# Mutational analysis of a nanobody designed against a Symbiodiniaceae fatty acid-binding protein

The target is a fatty acid-binding protein from Symbiodiniaceae, possibly a single domain of it, and the binder is a 120-residue nanobody (VHH).

Target sequence: MALCGEWIMDTVEGDMEAVLKDLGVGYMKRTMMYGIGYGVNVMEFHINQEGSKVLITGKTPLGDKEMTLETGGKPFDYMDPTTDELTQATAQWEGEKLRLKTDKEDSLRYVEGGQLVLETTTSSGAKAIRKMRRK

Starting nanobody: QVQLQESGGGLVQAGGSLRLSCAASGRTFGLRIMAWFRQTPGKEREFVAAILWRNGKTLYADSVKGRLTISRGNAKNTVSLQMNVLKPDDTAVYYCAAVVIVDDVGDEYWGQGTQVTVSS

Predicted structure:
């Protein structure tokens, strides 16, 4: 599966501050994240697939995070690693791309040109694109 | 409820040093992060440095690496910011900040700030 592997944050494009604000990240954390470059060249991700589940673990400057995405389009309980809030999400494959939706965001993960791309669009229309290189 | 009290600010000549201190009091059982920010008039607050409380790991803004050092203080729930080789551009109000987990929710707290003025 193309998403699987070890990844390092490489670039952040778009308006990451607006995305974080729309997701409910507080002023202190947004300001900290800005000051450390949103984790470029520091944050690492491991992605694995087990059946219909996609497991993502991240090593971040603010601590390690885990999430499990239950693909297939049915709602599941999702602990948002950005906000530490429990919410409802859906996740499903659109070809080789994995879409995640919550009440606040629509995000898309895929591999292009050897990079993992994470596009995030919030309900108010803010957009950021994170690209990761293989470790 | 958590209260943060800064101390140690003041007037210093360029090239000098200051040591800021901040103490957290109140409901601190869930203390996870203590941090320093700074703000000049007309600008947004800027992250300076943080300590992750549980493991002692430190983070620094890219803009301040090498001159400012955050560490735990000697007193309970206290952090310090050692500021060396100070420049006029370091003039700002310095704010202590904390994240405290209460019922699985991270609350953000700010101190009142302490003025640092670096004269040329």
């Amino acid at each position: 599966m193309a998403l699987c592997g070890e990844w390092i944050m490489d670039t952040v494009e778009g308006d990451m501050e607006a995305v974080l604000k729309d997701l409910g990240v507080g002023y202190m954390k947004r300001t900290m994240m800005y000051g450390i470059g949103y984790g470029v060249n520091v944050m690492e991700f491991h992605i694995n697939q087990e059946g219909s589940k996609v497991l993502i673990t991240g090593k971040t400057p603010l601590g390690d995070k885990e999430m499990t995405l239950e693909t297939g389009g049915k709602p599941f309980d999702y602990m948002d690693p950005t906000t530490d809030e429990l919410t409802q999400a859906t996740a499903q494959w659109e070809g080789e791309k994995l879409r995640l939706k919550t009440d606040k965001e629509d995000s898309l993960r895929y591999v292009e040109g050897g990079q993992l791309v994470l596009e995030t669009t919030t309900s108010s229309g803010a957009k950021a694109i994170r690209k990761m290189r293989r470790k | 409820q958590v209260q943060l009290q800064e101390s140690g600010g003041g007037l210093v000549q360029a090239g000098g040093s200051l040591r800021l201190s901040c103490a957290a009091s109140g409901r601190t059982f869930g203390l996870r992060i203590m941090a320093w920010f700074r703000q000049t008039p007309g600008k947004e607050r800027e992250f300076v440095a943080a300590i992750l409380w549980r493991n002692g790991k430190t983070l620094y803004a890219d803009s301040v690496k090498g001159r400012l050092t955050i560490s735990r203080g000697n007193a309970k729930n206290t952090v310090s910011l050692q500021m060396n080789v100070l420049k006029p551009d370091d003039t700002a109000v310095y704010y202590c900040a904390a994240v405290v987990i209460v019922d699985d929710v991270g609350d953000e707290y700010w101190g009142q700030g302490t003025q640092v003025t670096v004269s040329s």

The site is largely hydrophobic. It comprises the target's helical residues Tyr27, Met28, Thr31, Met32, Gly35 and Ile36, loop residues Gly37, Val42, Pro61, Leu62 and Gly63, and Asp84 on a strand. Numbering runs sequentially along each chain and follows no antibody scheme. All structures and binding outcomes described here are computational predictions, not measurements.

The starting nanobody meets the helical surface mainly through framework residues Phe37, Arg45, Phe47, Ala61, Asp62 and Trp110. Its CDR3 residues Ala97, Val99 and Glu108 gather around the target's Met28, with Glu108 also hydrogen bonding to that residue's backbone, while CDR2 reaches the target's Pro61 and Leu62. Each design is made from, and compared with, the best one so far, called the parent.

## 1. p.Ala50Lys and p.Asp104Thr

The expectation is that p.Ala50Lys with p.Asp104Thr greatly weakens binding. In the parent, Ala50 of CDR2 grazes the target's Met32, and Asp104 of CDR3 has no stable contact. The mutant cannot be placed reliably on the target. A long, charged lysine may be hard to accommodate beside methionine, although the two mutations are not separated here.

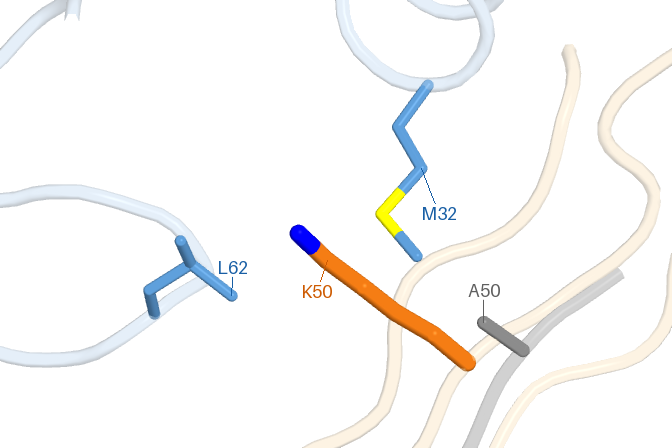
Close-up of p.Ala50Lys with target Met32 and Leu62, showing the old side chain in gray, the new one in orange and target residues in blue. In every panel, a dashed line is a polar contact in that particular model; the description keeps to bonds found in a majority of the models.

## 2. p.Asp104Ser

With p.Asp104Ser alone, the predicted association seems to hold. Neither aspartate nor serine engages the target steadily, so the negative charge appears dispensable. This casts suspicion on Lys50 in the preceding design, without excluding an effect peculiar to threonine at position 104.

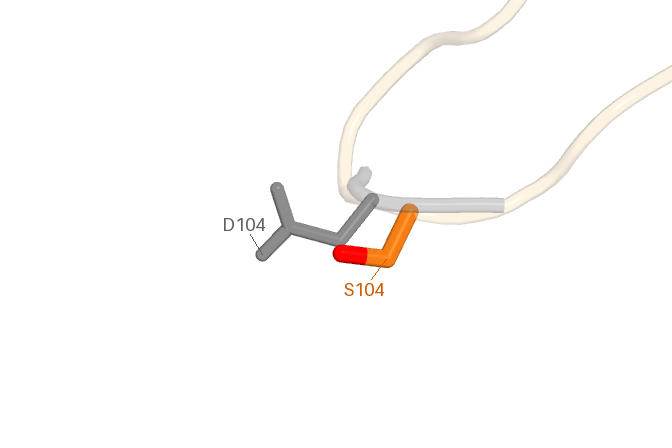
Close-up of p.Asp104Ser, with no target residue near enough to draw.

## 3. p.Gly106Arg

Modelling places p.Gly106Arg above the parent, and this design becomes the new parent. The CDR3 position makes no lasting contact with the target as either glycine or arginine, so direct interactions do not explain the gain. Replacing glycine might restrain the loop, or arginine might offset the binder's nearby acidic residues.

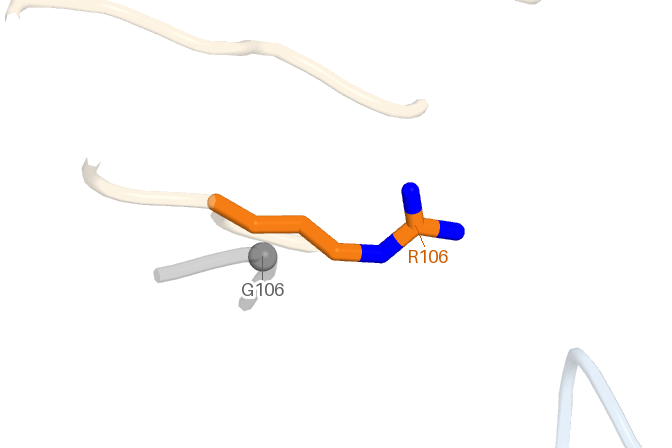
Close-up of p.Gly106Arg, with no target residue within drawing range.

## 4. p.Thr58Val and p.Leu59Ile

Together, p.Thr58Val and p.Leu59Ile are expected to leave binding about unchanged, and neither is retained. Position 58 of CDR2 stays clear of the target. Leu59 rests against the target's Ile36, Pro61 and Leu62, whereas isoleucine keeps only the last two. Elsewhere, the binder's Phe47 gains contact with the target's Gly35. An aliphatic residue of the same size seems an adequate substitute on this nonpolar patch.

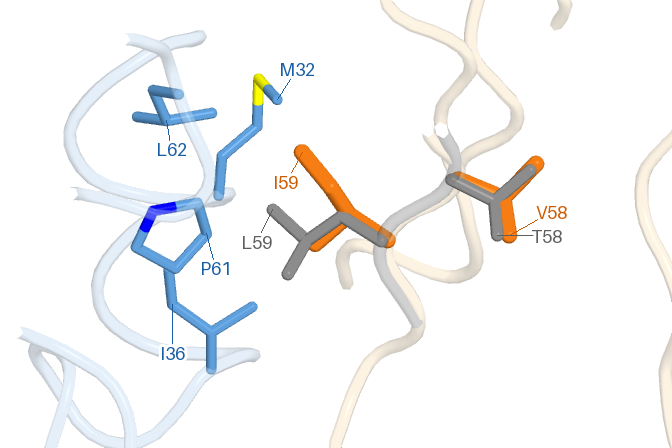
Close-up of p.Leu59Ile and p.Thr58Val with target Met32, Ile36, Pro61 and Leu62.

## 5. p.Leu52Trp

With p.Leu52Trp, the modelled association appears much the same, and the parent is kept. Tryptophan lies against the target's Leu62, as leucine does, but the larger CDR2 side chain finds no further partner. The binder also loses a hydrogen bond from Glu44 to the target's Tyr27, and the contact between its Leu59 and the target's Leu62. There seems to be room for bulk here, but no reward for it.

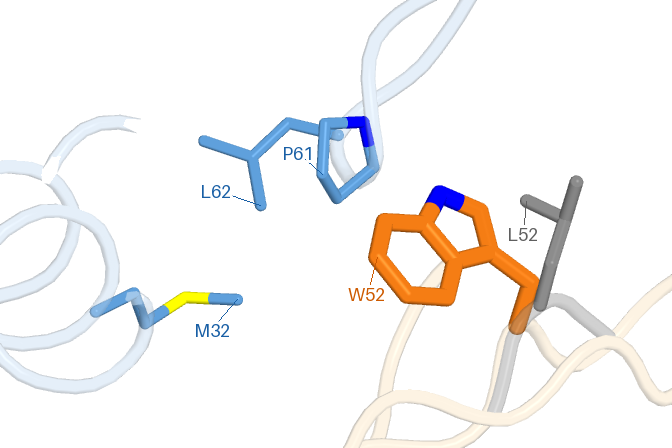
Close-up of p.Leu52Trp with target Met32, Pro61 and Leu62.

## 6. p.Glu108Tyr

The prediction for p.Glu108Tyr falls far below that for the parent. Glu108 in CDR3 sits against the target's Met28, whereas tyrosine meets the target's Lys29 and Met32 in a different binding orientation. Glutamate can combine packing through its methylene groups with hydrogen bonding through its carboxylate, as in the starting complex. A rigid aromatic ring probably cannot fill that role.

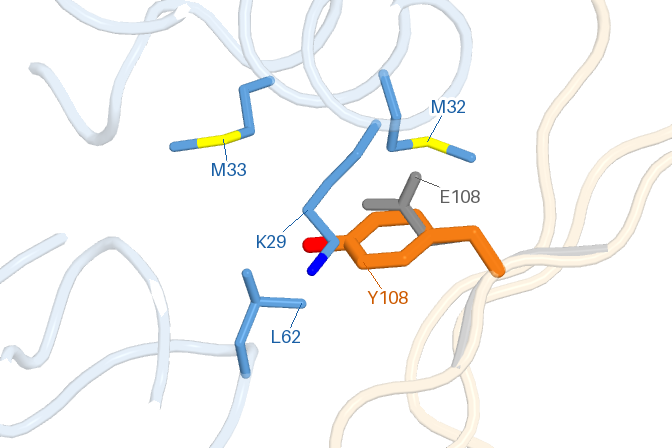
Close-up of p.Glu108Tyr with target Lys29, Met32, Met33 and Leu62, the old binder superimposed on the new pose.

## 7. p.Leu52Trp and p.Ala97Met

Combining p.Leu52Trp with p.Ala97Met is predicted to weaken binding substantially. Trp52 again contacts the target's Leu62, and Met97 in CDR3 retains alanine's contact with the target's Met28. However, the binder's Glu44 and Trp110 lose their interactions with the target's Tyr27, and its Phe47 separates from the target's Ile36.

Since p.Leu52Trp alone is neutral on this parent, the loss points to the added methionine. Alanine plausibly leaves space for the target's Met28, and a longer side chain may wedge the surfaces apart.

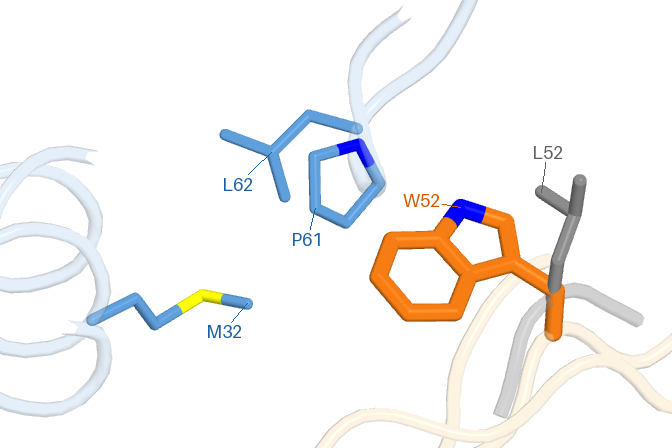
Close-up of p.Leu52Trp with target Met32, Pro61 and Leu62.

## 8. p.Ile33Leu and p.Glu108Phe

With p.Ile33Leu and p.Glu108Phe, the computed association deteriorates sharply. In the parent, Ile33 of CDR1 has no persistent target contact, while Glu108 adjoins the target's Met28. No dependable arrangement of the mutant complex emerges. The result with tyrosine makes position 108 the likelier cause, but this pair alone cannot establish it.

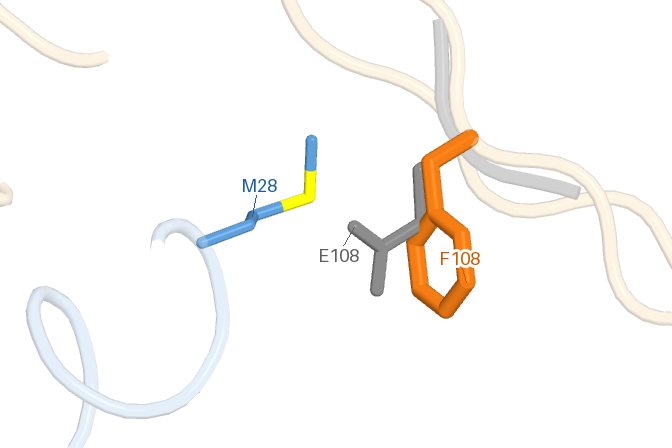
Close-up of p.Glu108Phe with target Met28, the variant superimposed on the parent's pose.

## 9. p.Thr58Asn

Modelling puts p.Thr58Asn level with the parent, which is retained. Neither side chain at this CDR2 position holds a contact with the target. Tolerance of polar asparagine here, and of nonpolar valine in design 4, suggests that its chemistry matters little in this parent.

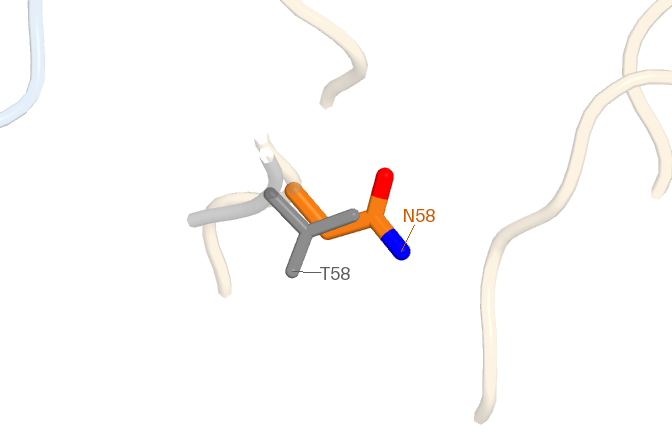
Close-up of p.Thr58Asn, with no target residue close enough to appear.

## 10. p.Glu108Phe

On its own, p.Glu108Phe is expected to weaken binding severely. The parent's glutamate packs against the target's Met28, but with phenylalanine the binding orientation becomes uncertain. This mutation is therefore sufficient to account for the loss in design 8. Although aromatic rings often pair well with methionine, neither of those tried suits this position.

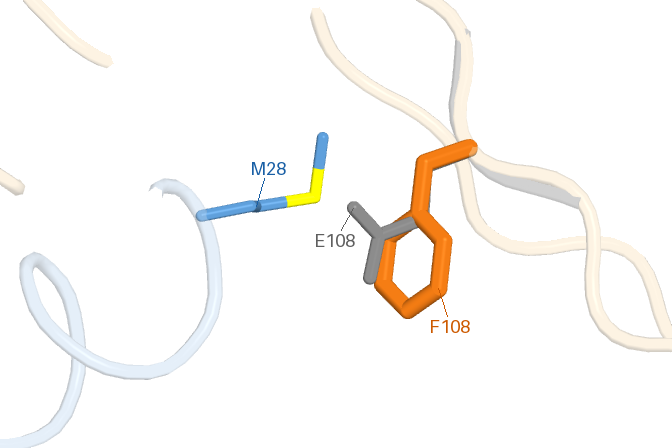
Close-up of p.Glu108Phe beside target Met28, with the variant overlaid on the parent's pose.

## 11. p.Glu108Leu

With p.Glu108Leu, the predicted association seems to deteriorate markedly. Glutamate's contact with the target's Met28 again gives way to a complex that cannot be modelled with confidence. Leucine is much closer to glutamate in size, so aromatic bulk is an insufficient explanation. All three replacements remove the carboxylate, which suggests that charge or hydrogen bonding at this end of the target helix helps to orient the binder.

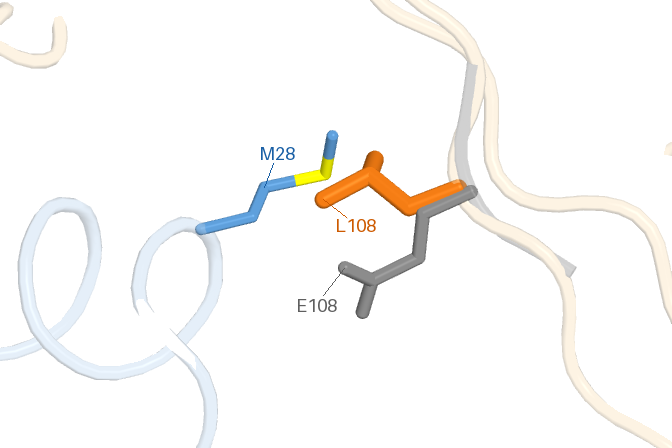
Close-up of p.Glu108Leu with target Met28, the variant placed on the parent's pose.

## 12. p.Lys57Gly and p.Tyr109Thr

The pair p.Lys57Gly and p.Tyr109Thr is predicted to outperform the parent, and both mutations are carried forward. In CDR2, Lys57 brushes the target's Pro61, while glycine lightly touches both Pro61 and the target's Leu62. In CDR3, position 109 has marginal contact with the target's Met28 before and after. The binder's Phe37 loses contact with the target's Met32.

Both mutations shrink side chains at the rim of the interface, perhaps letting the surfaces settle together. The contact changes are too small to confirm this, and neither mutation can be credited separately.

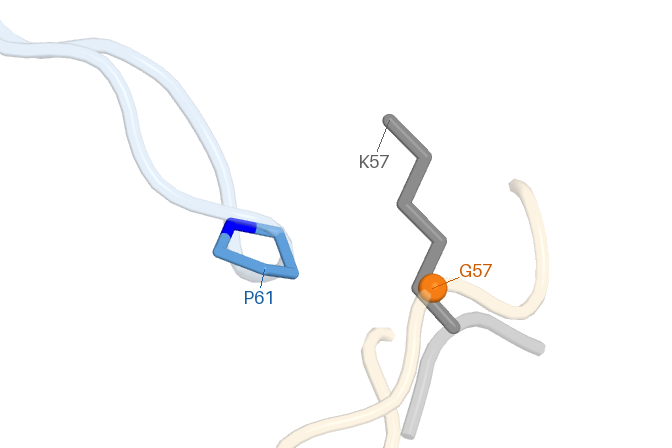
Close-up of p.Lys57Gly with target Pro61.

## 13. p.Gly57Tyr and p.Thr58Ile

Introducing p.Gly57Tyr with p.Thr58Ile is expected to weaken binding, so the parent stands. Its Gly57 skims the target's Pro61 and Leu62, and its Thr58 now also grazes Pro61. These light contacts disappear in the mutant, although the binder's Phe37 regains the target's Met32. Larger residues may hinder the approach of CDR2 to the target loop. Earlier tolerance at position 58 makes tyrosine the more probable cause, though the parent has since changed.

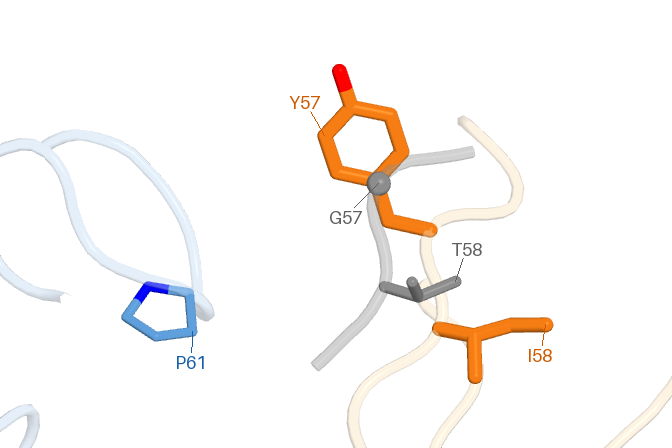
Close-up of p.Gly57Tyr and p.Thr58Ile with target Pro61.

## 14. p.Leu59Tyr

With p.Leu59Tyr, the modelled association declines steeply. Leucine bridges the target's helical Ile36 and its loop residues Pro61 and Leu62, but tyrosine keeps only Ile36, and the binder shifts.

The binder's Ala35 and Phe37 pick up the target's Met32, while Phe37 leaves the target's Met28. At the target's Tyr27, the binder's Glu44 exchanges a hydrogen bond for packing, and its Arg45 loses packing. Given that isoleucine is tolerated, the space between helix and loop seems to suit a compact aliphatic group better than a long aromatic one.

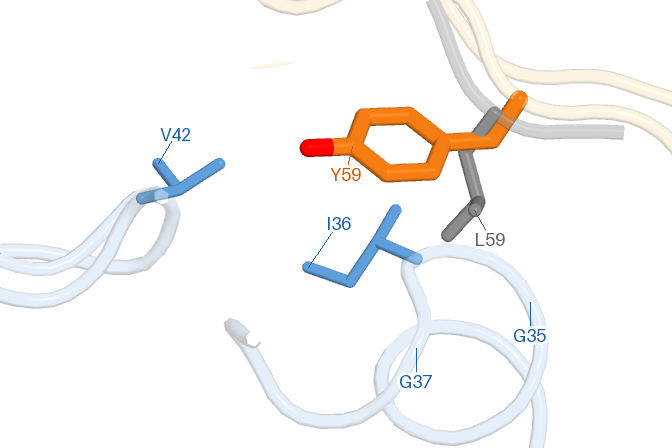
Close-up of p.Leu59Tyr with target Gly35, Ile36, Gly37 and Val42, the old binder superimposed on the new pose.

## 15. p.Leu52Asp

The prediction for p.Leu52Asp exceeds that for the parent, and the mutation is adopted. Aspartate contacts the target's Leu62 just as leucine does, so the contacts leave the improvement unexplained. Since tryptophan also offers no gain, this CDR2 position may be partly exposed to solvent, allowing a short polar side chain to touch the target while remaining hydrated.

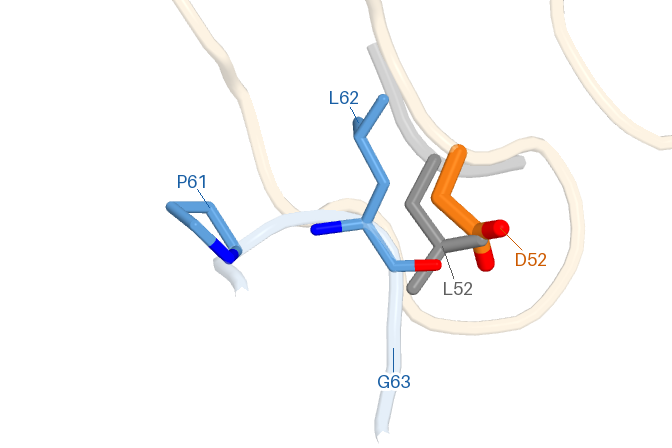
Close-up of p.Leu52Asp with target Pro61, Leu62 and Gly63.

## 16. p.Ile33Thr

Binding is predicted to be essentially unaffected by p.Ile33Thr, which is not retained. In this parent, Ile33 of CDR1 just reaches the target's Leu62, and the smaller, more polar threonine gives up that contact. The interaction appears to contribute little.

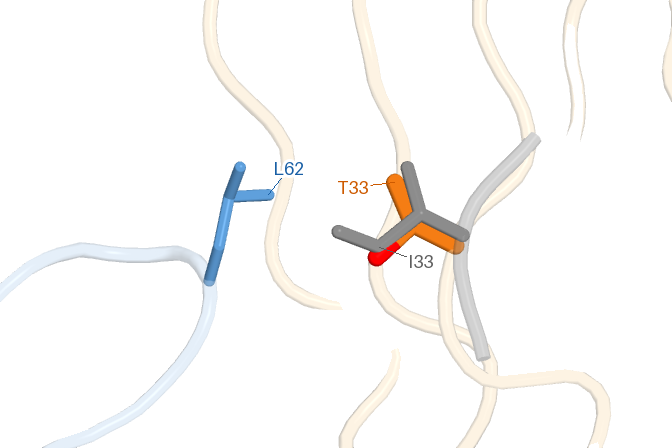
Close-up of p.Ile33Thr with target Leu62.

## The best design and what the target favors

Design 15 is the best overall, carrying p.Leu52Asp, p.Lys57Gly, p.Gly106Arg and p.Tyr109Thr. Its predicted binding is far better than that of the starting nanobody, and its interface is modelled with confidence.

Final sequence: QVQLQESGGGLVQAGGSLRLSCAASGRTFGLRIMAWFRQTPGKEREFVAAIDWRNGGTLYADSVKGRLTISRGNAKNTVSLQMNVLKPDDTAVYYCAAVVIVDDVRDETWGQGTQVTVSS

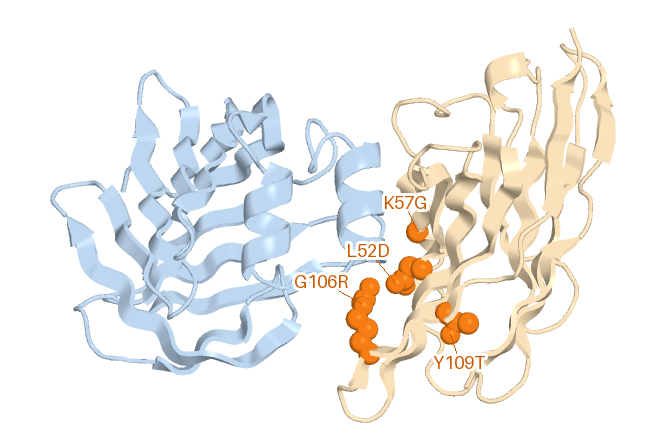
The whole final complex, with the target in pale blue, the binder in pale orange and side chains that differ from the start as orange spheres.

The predictions favor a mainly hydrophobic surface over the target helix, secured by a few polar interactions. The binder's Phe37, Phe47 and Trp110 together cover the target's Tyr27, Met28, Thr31, Met32 and Ile36. Its Glu44 and Arg45 hydrogen bond to Tyr27, and its Asp62 forms a backbone hydrogen bond with the target's Gly35. These framework residues are never varied, so their importance is inferred from structure alone.

Among the binder positions tested, the predictions favor glutamate at 108, a small residue at 97 beside the target's Met28, and leucine or isoleucine at 59, facing the target's Pro61 and Leu62. At the periphery they prefer aspartate at 52, arginine at 106, and glycine at 57 together with threonine at 109, while positions 33, 58 and 104 accept some variation. They argue against aromatic or aliphatic replacements of Glu108, tyrosine at 59, methionine at 97 and, less certainly, lysine at 50 or added bulk at 57 and 58. Although the site is nonpolar, no design that adds hydrophobic bulk improves predicted binding.